User: The target is an arsenate reductase family protein from Bacilli.

Target sequence: MGLTFYHYPKCGTCRKAKNWLDNNEVSYEEINLVENPPEKEQLREMYRESGLPIRRFFNTSGKKYRELGLKDKIGESSEEELLELLASDGMLIKRPLATDGENITLGFKEKTYEEAWK

Starting nanobody, numbered sequentially: QVQLVESGGGMVQPGGSLRLSCAASGFRFGARTMSWVRRAPGKGPEWVSTIFFLSGYISYAESVEGRFTISRDNAKNTLYLQMNSLKPEDTALYYCAKRRRFLTGSNYYYWGQGTQVTVSS

This is the structural model for those sequences.
């Protein structure tokens, strides 16, 4: 099974990750996060595998995150509500997001990519 | 094929220690979240501990926290559980576990055959 790489084309971190994948000859399928965000159940499985707090799945530096006041609201929201919100708006999802159906990475750190995808 | 082989069980007296090992093959071990689960006589499976790949976080069941330590050696594809201050209630068949890639309507885990731990006076 191959790697699925969810990104936003104008994202600098996504470009760095994509360059790393290309330079290391890792095959992947690109998916635009805005056009085709992961479904809620896919996000739930990735969240469960990650061991990270669900806040880490949000693009907290993004304009949409700030406009919705999510910094103050995440602590009051259920995991179910937050997963639904992430699935409803790809601009809210931390990017890049990569998965092969067993493992998941968020953002880009070269060492993490080497361990997960190389 | 995914294979998990547990070892290191045995009989010990209360207060004793054992170190369990789980030899893994058939998957990229170092990039996977791994767990220990135990099954006491006449009871269903009980989660013991998990070591996450992405977060690096380690979590324990309340009943074993402070006494058990999960660790891994990615170079040897081996998961460990160091069990100290063992109690009779720790008596169980211990398994290491990994999630299956494709779950259809239920969550399946790969597990080994288990290794028996018996704690008795």
């Amino acid at each position: 099974m191959g790697l699925t790489f969810y990104h936003y084309p104008k994202c600098g971190t996504c470009r760095k990750a994509k360059n790393w994948l290309d330079n290391n000859e890792v095959s992947y399928e690109e998916i635009n996060l805005v056009e085709n965000p992961p479904e809620k159940e896919q996000l739930r499985e990735m969240y469960r595998e990650s061991g990270l707090p669900i806040r880490r799945f949000f693009n907290t530096s993004g304009k949409k995150y700030r406009e919705l006041g999510l910094k103050d609201k995440i602590g009051e929201s259920s995991e179910e509500e937050l997963l639904e919100l992430l699935a409803s708006d790809g601009m809210l999802i931390k990017r890049p997001l990569a998965t092969d159906g067993e493992n998941i990475t968020l953002g880009f750190k070269e060492k993490t990519y080497e361990e997960a995808w190389k | 094929q995914v294979q998990l082989v547990e070892s290191g069980g045995g009989m010990v007296q209360p207060g004793g220690s054992l170190r369990l090992s789980c030899a893994a093959s058939g998957f990229r071990f170092g990039a996977r979240t791994m767990s220990w689960v135990r099954r006491a006589p006449g009871k269903g499976p009980e989660w013991v501990s998990t070591i996450f790949f992405l977060s690096g976080y380690i979590s324990y069941a309340e009943s074993v926290e402070g006494r058990f330590t999960i660790s891994r050696d990615n170079a040897k594809n081996t998961l460990y559980l160091q069990m100290n201050s063992l109690k009779p209630e720790d008596t169980a068949l211990y398994y290491c576990a990994k999630r299956r890639r494709f779950l259809t309507g239920s969550n399946y885990y790969y597990w080994g055959q288990g290794t028996q731990v018996t704690v008795s006076s």

All structures and outcomes here are computed predictions, untested by experiment.

What does Leu54Ile in the binder do?

Reply: It is predicted to impair binding, so the starting design remains the reference. Leu54 in CDR2 nestles against target Ser50, Leu52, Ile104 and Thr105, whereas the isoleucine design cannot be placed reliably. Both side chains are hydrophobic and equal in size, which suggests that shape matters here.

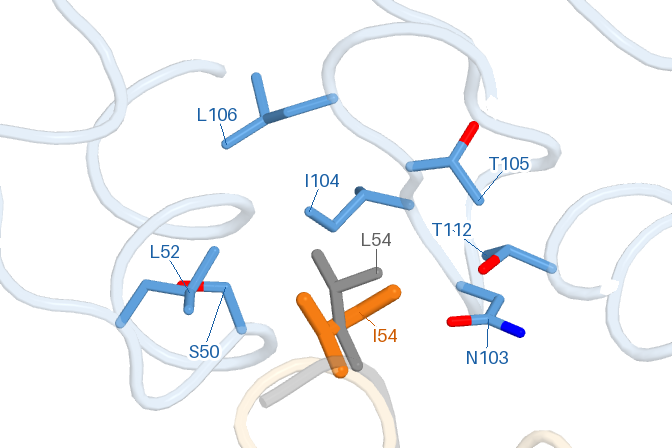
Leu54Ile near target Ser50, Leu52, Ile104 and Thr105, with the old side chain gray, the new one orange and target residues blue. Here and below, any dashes link polar atoms that lie close in one sampled model; the text follows the consensus of the predictions, so the two can differ.

User: What about Arg101Ile in CDR3?

Reply: Predicted affinity is essentially unchanged, and the reference stays. The arginine rests against target Met1. Isoleucine instead touches target Glu45, Glu49, Gly101 and Glu102, with a backbone hydrogen bond to that glycine. The contacts don't explain why this brings no gain.

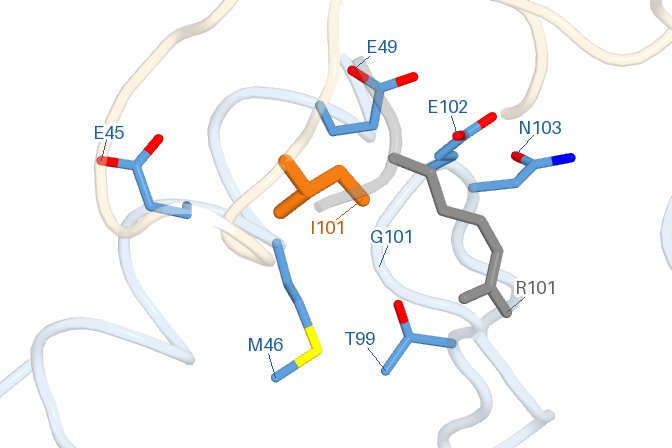
Arg101Ile near target Glu45, Glu49, Gly101 and Glu102, with the old binder laid onto the new pose.

User: And Ser55Gln in CDR2?

Reply: This design is less likely to bind, by the model. Ser55 hydrogen-bonds to the backbone of target Ser50 and Gly51 and lies against Gly51 and Leu52. With glutamine the binding mode is uncertain, perhaps because the longer side chain cannot fit so near the target's backbone.

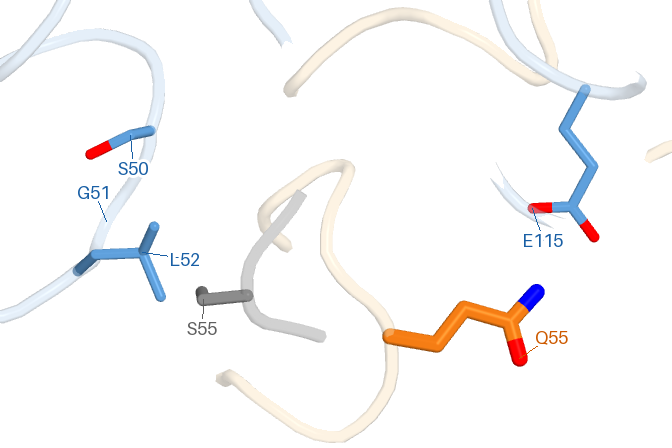
Ser55Gln laid onto the earlier pose, beside target Ser50, Gly51 and Leu52.

User: How does Phe53Ile fare?

Reply: Predicted affinity falls. The CDR2 phenylalanine lies against target Asn103, Glu115 and Ala116, and no dependable complex emerges with isoleucine. A flat ring may cover this surface better than a smaller, branched side chain.

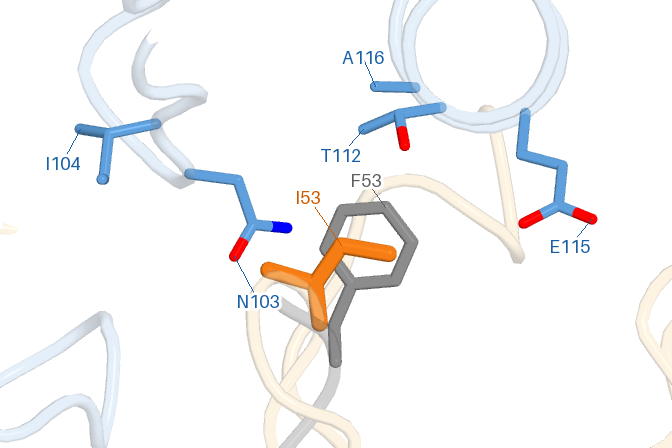
Phe53Ile beside target Asn103, Glu115 and Ala116.

User: What happens with Arg32Ser in CDR1?

Reply: It is predicted to improve binding, and this design becomes the reference. Arginine forms a salt bridge with target Glu49 and a hydrogen bond to the backbone of Glu102, while serine only grazes target Asn103.

Binder Ala31, Phe53 and Phe102 gain packing against target Ala116, Thr112 and Asn103, respectively. Meanwhile, binder Ala31 and Thr33 each lose a hydrogen bond, and Phe53 leaves target Asn103. Removing the bulky arginine may let the loops settle well enough to outweigh those losses.

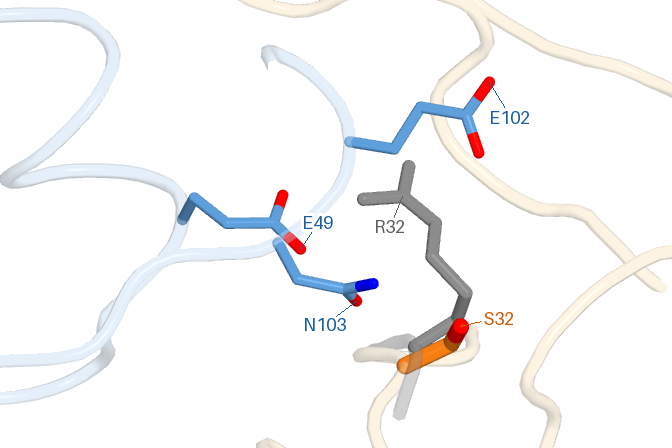
Arg32Ser near target Glu49, Glu102 and Asn103.

User: What does Thr33Asn do on that background?

Reply: The modelled interface improves, and the substitution is carried forward. In the reference, Thr33 hydrogen-bonds only to the backbone of target Glu49. Asparagine keeps that bond and adds one to the glutamate's side chain, probably because its amide reaches farther. Binder Phe52 loses contact with target Ser50.

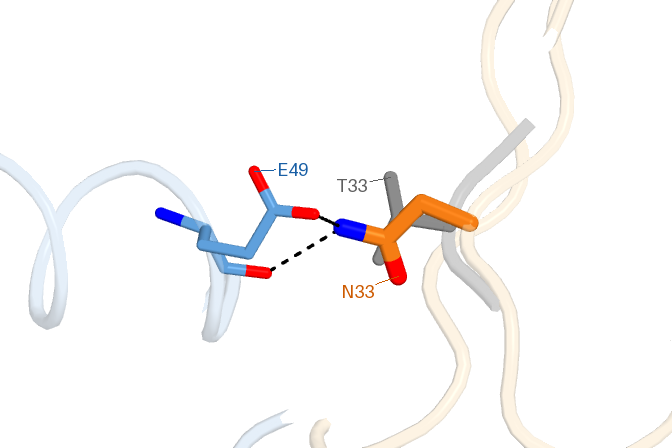
Thr33Asn beside target Glu49.

User: And Arg28Glu in CDR1?

Reply: Predicted affinity falls sharply. Arg28 hydrogen-bonds to the backbone of target Ala116 and Lys118 and leans on Ala116 and Trp117. Glutamate reverses the charge and cannot donate those bonds, which may explain why the design finds no convincing placement.

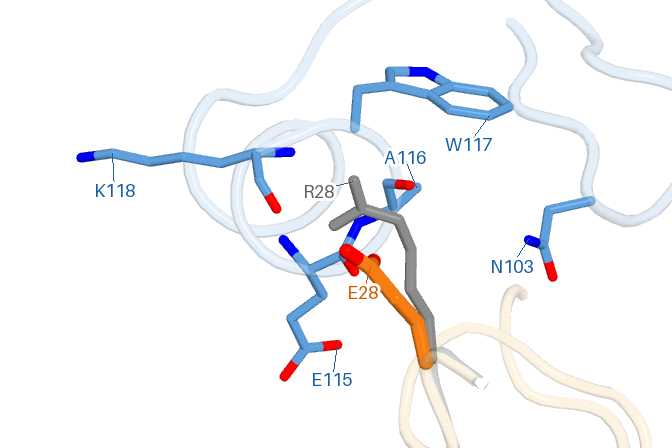
Arg28Glu laid onto the earlier pose, near target Ala116, Trp117 and Lys118.

User: What about Phe52Gln+Leu54Ser?

Reply: The pair is expected to reduce affinity greatly. Phe52 covers target Glu49 and Gly51, and Leu54 meets the patch around target Leu52 and Ile104. With two polar replacements, the complex is poorly defined. Lost hydrophobic packing is plausible, though neither substitution can be singled out.

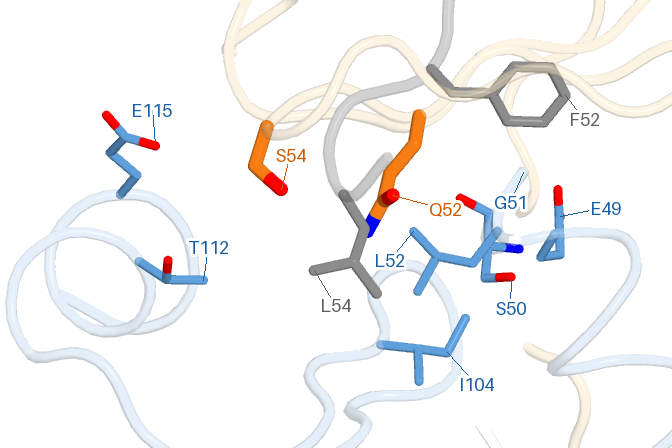
Phe52Gln+Leu54Ser near target Glu49, Gly51, Leu52 and Ile104.

User: How does Arg28Tyr compare with the reference?

Reply: It is far less likely to bind, by the model, and its position on the target is unclear. An aromatic ring apparently cannot replace the flexible, positively charged arginine that bonds to the backbone at the target's C-terminus.

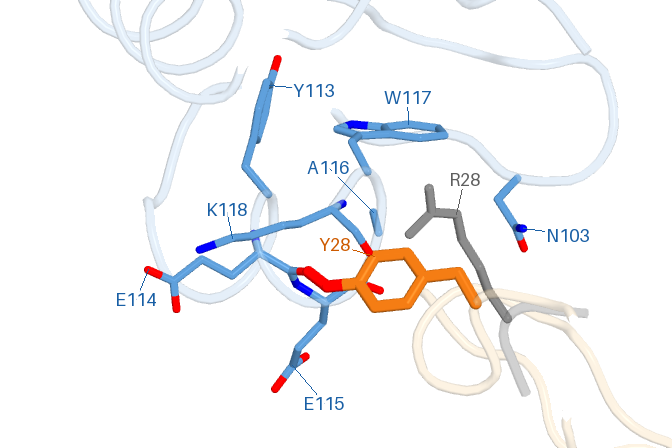
Arg28Tyr near target Ala116, Trp117 and Lys118.

User: What does Phe52Asn+Arg99Asn do?

Reply: It is predicted to impair binding severely. The design gives up both the ring over target Glu49 and Gly51 and the CDR3 arginine that forms salt bridges with target Glu45 and Glu49. No reliable arrangement results, and either loss could be responsible.

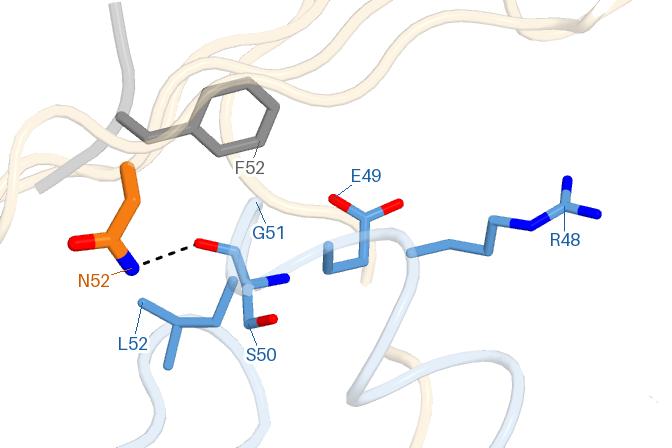
Phe52Asn beside target Glu49, Ser50 and Gly51.

User: And Phe53Arg?

Reply: Predicted affinity falls steeply. In the reference, Phe53 sits against target Thr112, Glu115 and Ala116. Arginine could in principle pair with that glutamate, yet the model cannot settle on a complex. Together with the isoleucine result, this points to a need for the ring.

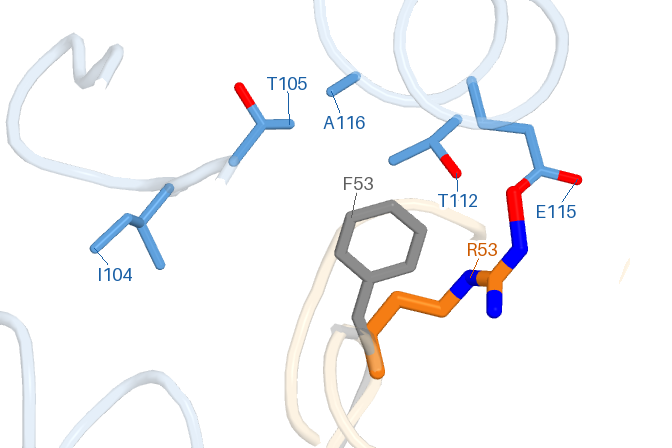
Phe53Arg beside target Thr112, Glu115 and Ala116.

User: What about Phe102Val in CDR3?

Reply: The modelled interface deteriorates badly. Binder Phe102 contacts target Glu45, Met46 and Glu49 on a helix and Gly101, Glu102 and Asn103 on a loop, with a backbone hydrogen bond to Gly101. Valine is probably too short to span both, and the design has no trustworthy placement.

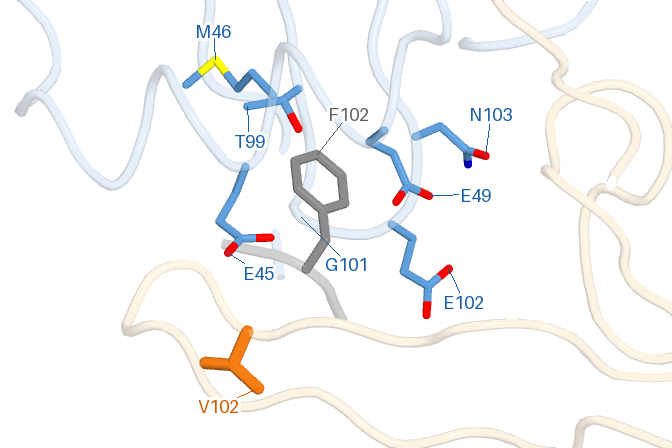
Phe102Val laid onto the earlier pose, among target Glu45, Met46, Glu49 and Gly101.

User: How does Arg100Gly+Phe102Leu fare?

Reply: It is expected to reduce affinity. Leucine keeps the backbone bond but loses target Glu45, Met46 and Asn103, while binder position 100 makes little contact either way. Binder Lys98 gains a salt bridge with target Glu102, but binder Arg28 and Leu103 lose some packing. The cost could come from the smaller leucine, a loop loosened by glycine, or both.

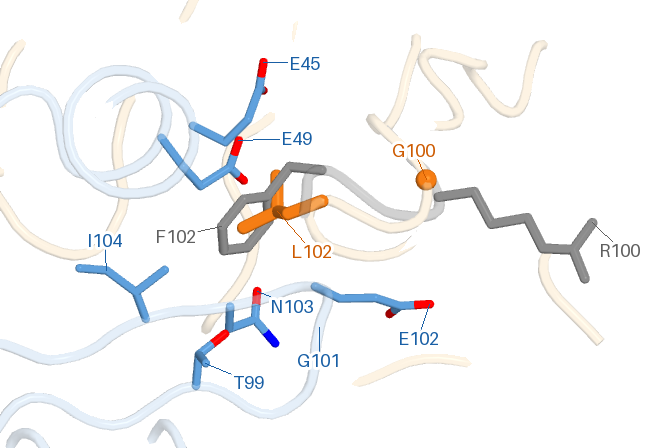
Arg100Gly+Phe102Leu near target Glu49, Gly101 and Glu102.

User: What happens with Lys98Tyr in CDR3?

Reply: Predicted affinity falls. Both residues merely brush target Glu102. Binder Arg100 gains a salt bridge with that glutamate, and binder Leu103 shifts from target Met46 to Glu45. These contacts don't readily explain the decline.

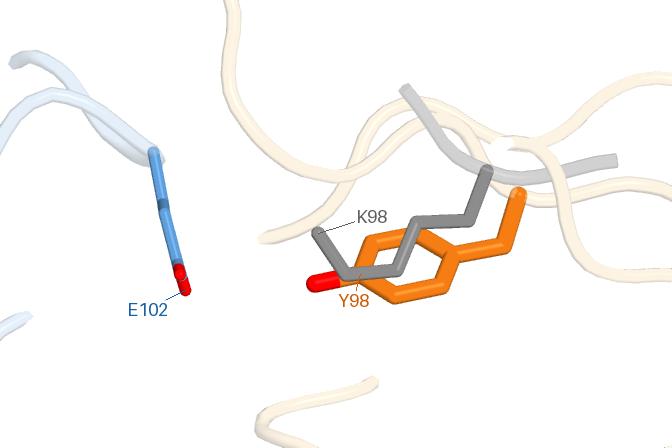
Lys98Tyr beside target Glu102.

User: And Ala31Gly+Arg101Asn?

Reply: Predicted affinity rises, making this design the reference. In CDR1, Gly31 trades alanine's packing against target Glu115 and Ala116 for a backbone-to-backbone hydrogen bond with Glu115. In CDR3, where Arg101 hardly engages the target, Asn101 bonds through its backbone to target Gly101 and Glu102.

Binder Ser32 also gains a hydrogen bond to target Asn103, and binder Arg28 moves one from target Ala116 to Trp117. Smaller side chains may let the backbones approach, but the credit belongs to the pair.

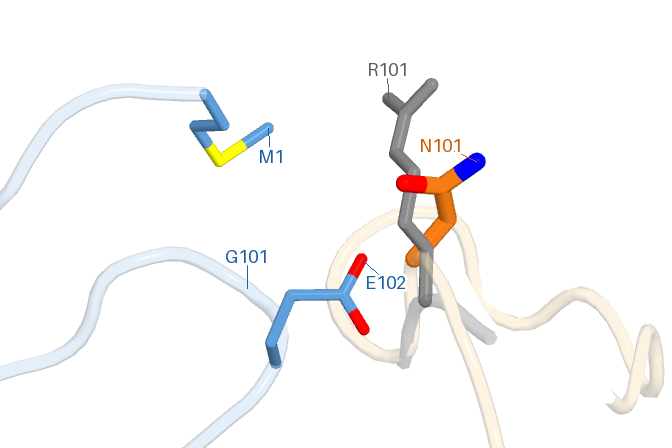
Arg101Asn near target Met1, Gly101 and Glu102.

User: What does Phe52Leu+Leu54Arg do?

Reply: It makes binding much less likely, by the model, with no well-defined complex. The pair removes the ring over target Glu49 and Gly51 and brings a charge to the patch around target Leu52 and Ile104. Either could disrupt CDR2 packing.

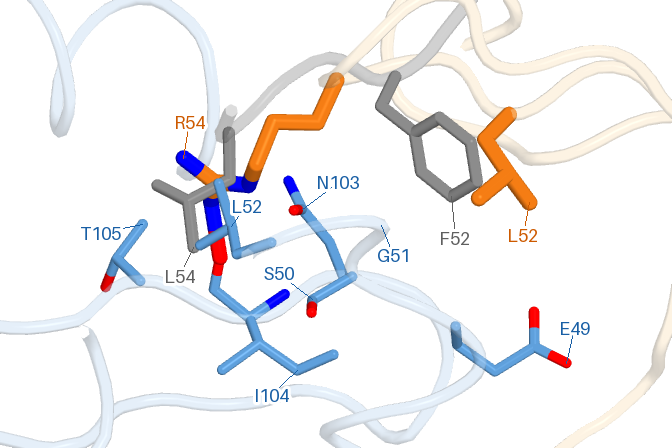
Phe52Leu+Leu54Arg near target Glu49, Gly51, Leu52 and Ile104.

User: What about Phe52Thr alone?

Reply: It is predicted to impair binding greatly, leaving the binder's position unresolved. This design isolates position 52 and suggests that a small polar side chain cannot replace the ring's broad contact with target Glu49 and Gly51.

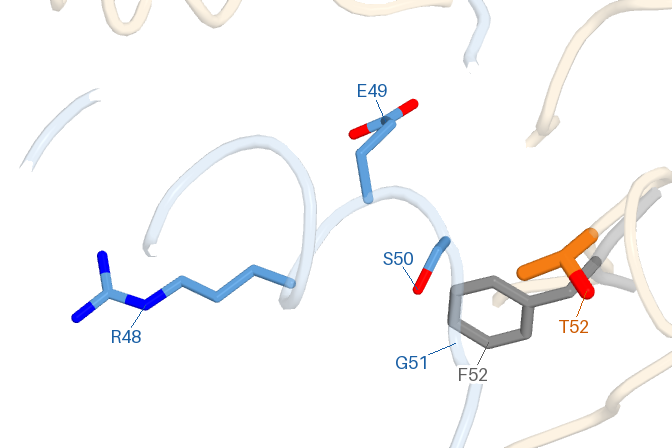
Phe52Thr beside target Glu49, Ser50 and Gly51.

User: How does Lys98Tyr+Gly105His fare?

Reply: The modelled interface deteriorates. In the current reference, Lys98 hydrogen-bonds to target Asn103 and the backbone of Glu102. Tyrosine loses both bonds, although binder Arg100 gains a salt bridge with that glutamate. Gly105 in CDR3 skims target Glu45, while histidine makes no lasting contact. The result resembles Lys98Tyr alone, but histidine may contribute.

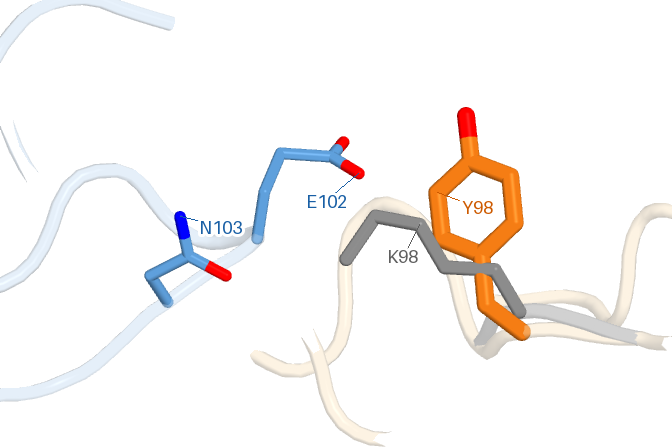
Lys98Tyr beside target Glu102 and Asn103.

User: And Gly105Lys?

Reply: It is expected to reduce affinity. Lysine forms no stable contact, even with nearby target Glu45. Binder Gly31 gains a hydrogen bond and Lys98 a salt bridge, but binder Ser32 and Asn101 lose their hydrogen bonds to the target's Gly101–Asn103 loop. Glycine may permit a CDR3 shape that supports those bonds.

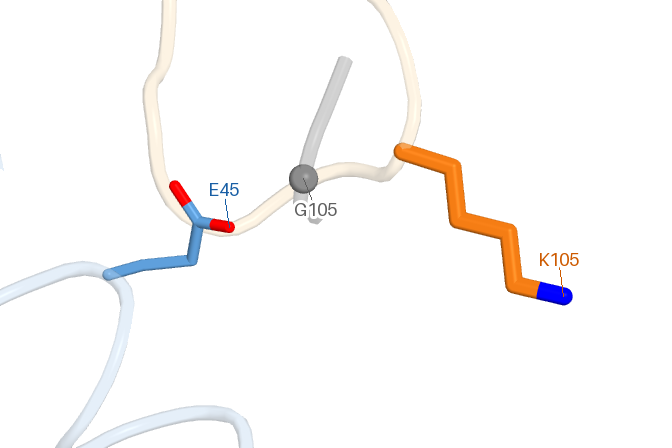
Gly105Lys near target Glu45.

User: Which design is best overall?

Reply: The one carrying Ala31Gly+Arg32Ser+Thr33Asn+Arg101Asn. It is predicted to bind far better than the start, and its interface is modelled with confidence.

Its sequence: QVQLVESGGGMVQPGGSLRLSCAASGFRFGGSNMSWVRRAPGKGPEWVSTIFFLSGYISYAESVEGRFTISRDNAKNTLYLQMNSLKPEDTALYYCAKRRNFLTGSNYYYWGQGTQVTVSS

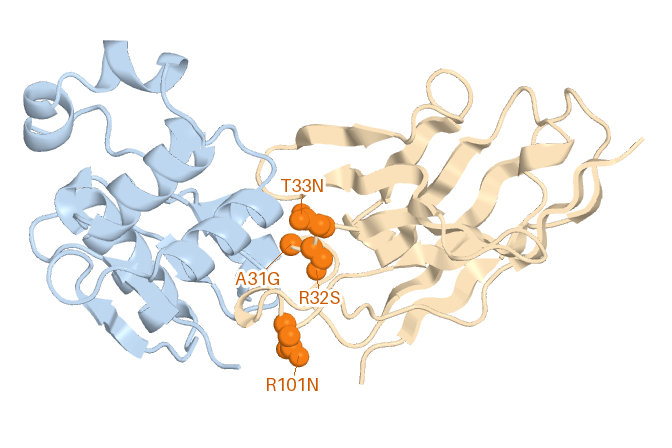
The whole final complex, with the target pale blue, the binder pale orange and side chains that differ from the start as orange spheres.

User: What does this target want from a binder?

Reply: The predictions favor aromatic rings at binder positions 52, 53 and 102, and leucine at 54 against target Leu52 and Ile104. Around that packing, they favor polar anchors: Arg28 at the target's C-terminus, Asn33 at target Glu49, Ser55 on the backbone of target Ser50 and Gly51, and Lys98 at target Glu102 and Asn103. Binder Arg99 pairs with target Glu45 and Glu49, though no design tests it alone.

Near the target's Gly101–Asn103 loop, the predictions prefer compact binder residues: Ser32, and Gly31 together with Asn101. They also favor keeping glycine at 105. They argue against replacing the rings, reshaping Leu54, lengthening Ser55 or giving up Arg28, and against assuming that an added positive charge will help just because a target glutamate is nearby.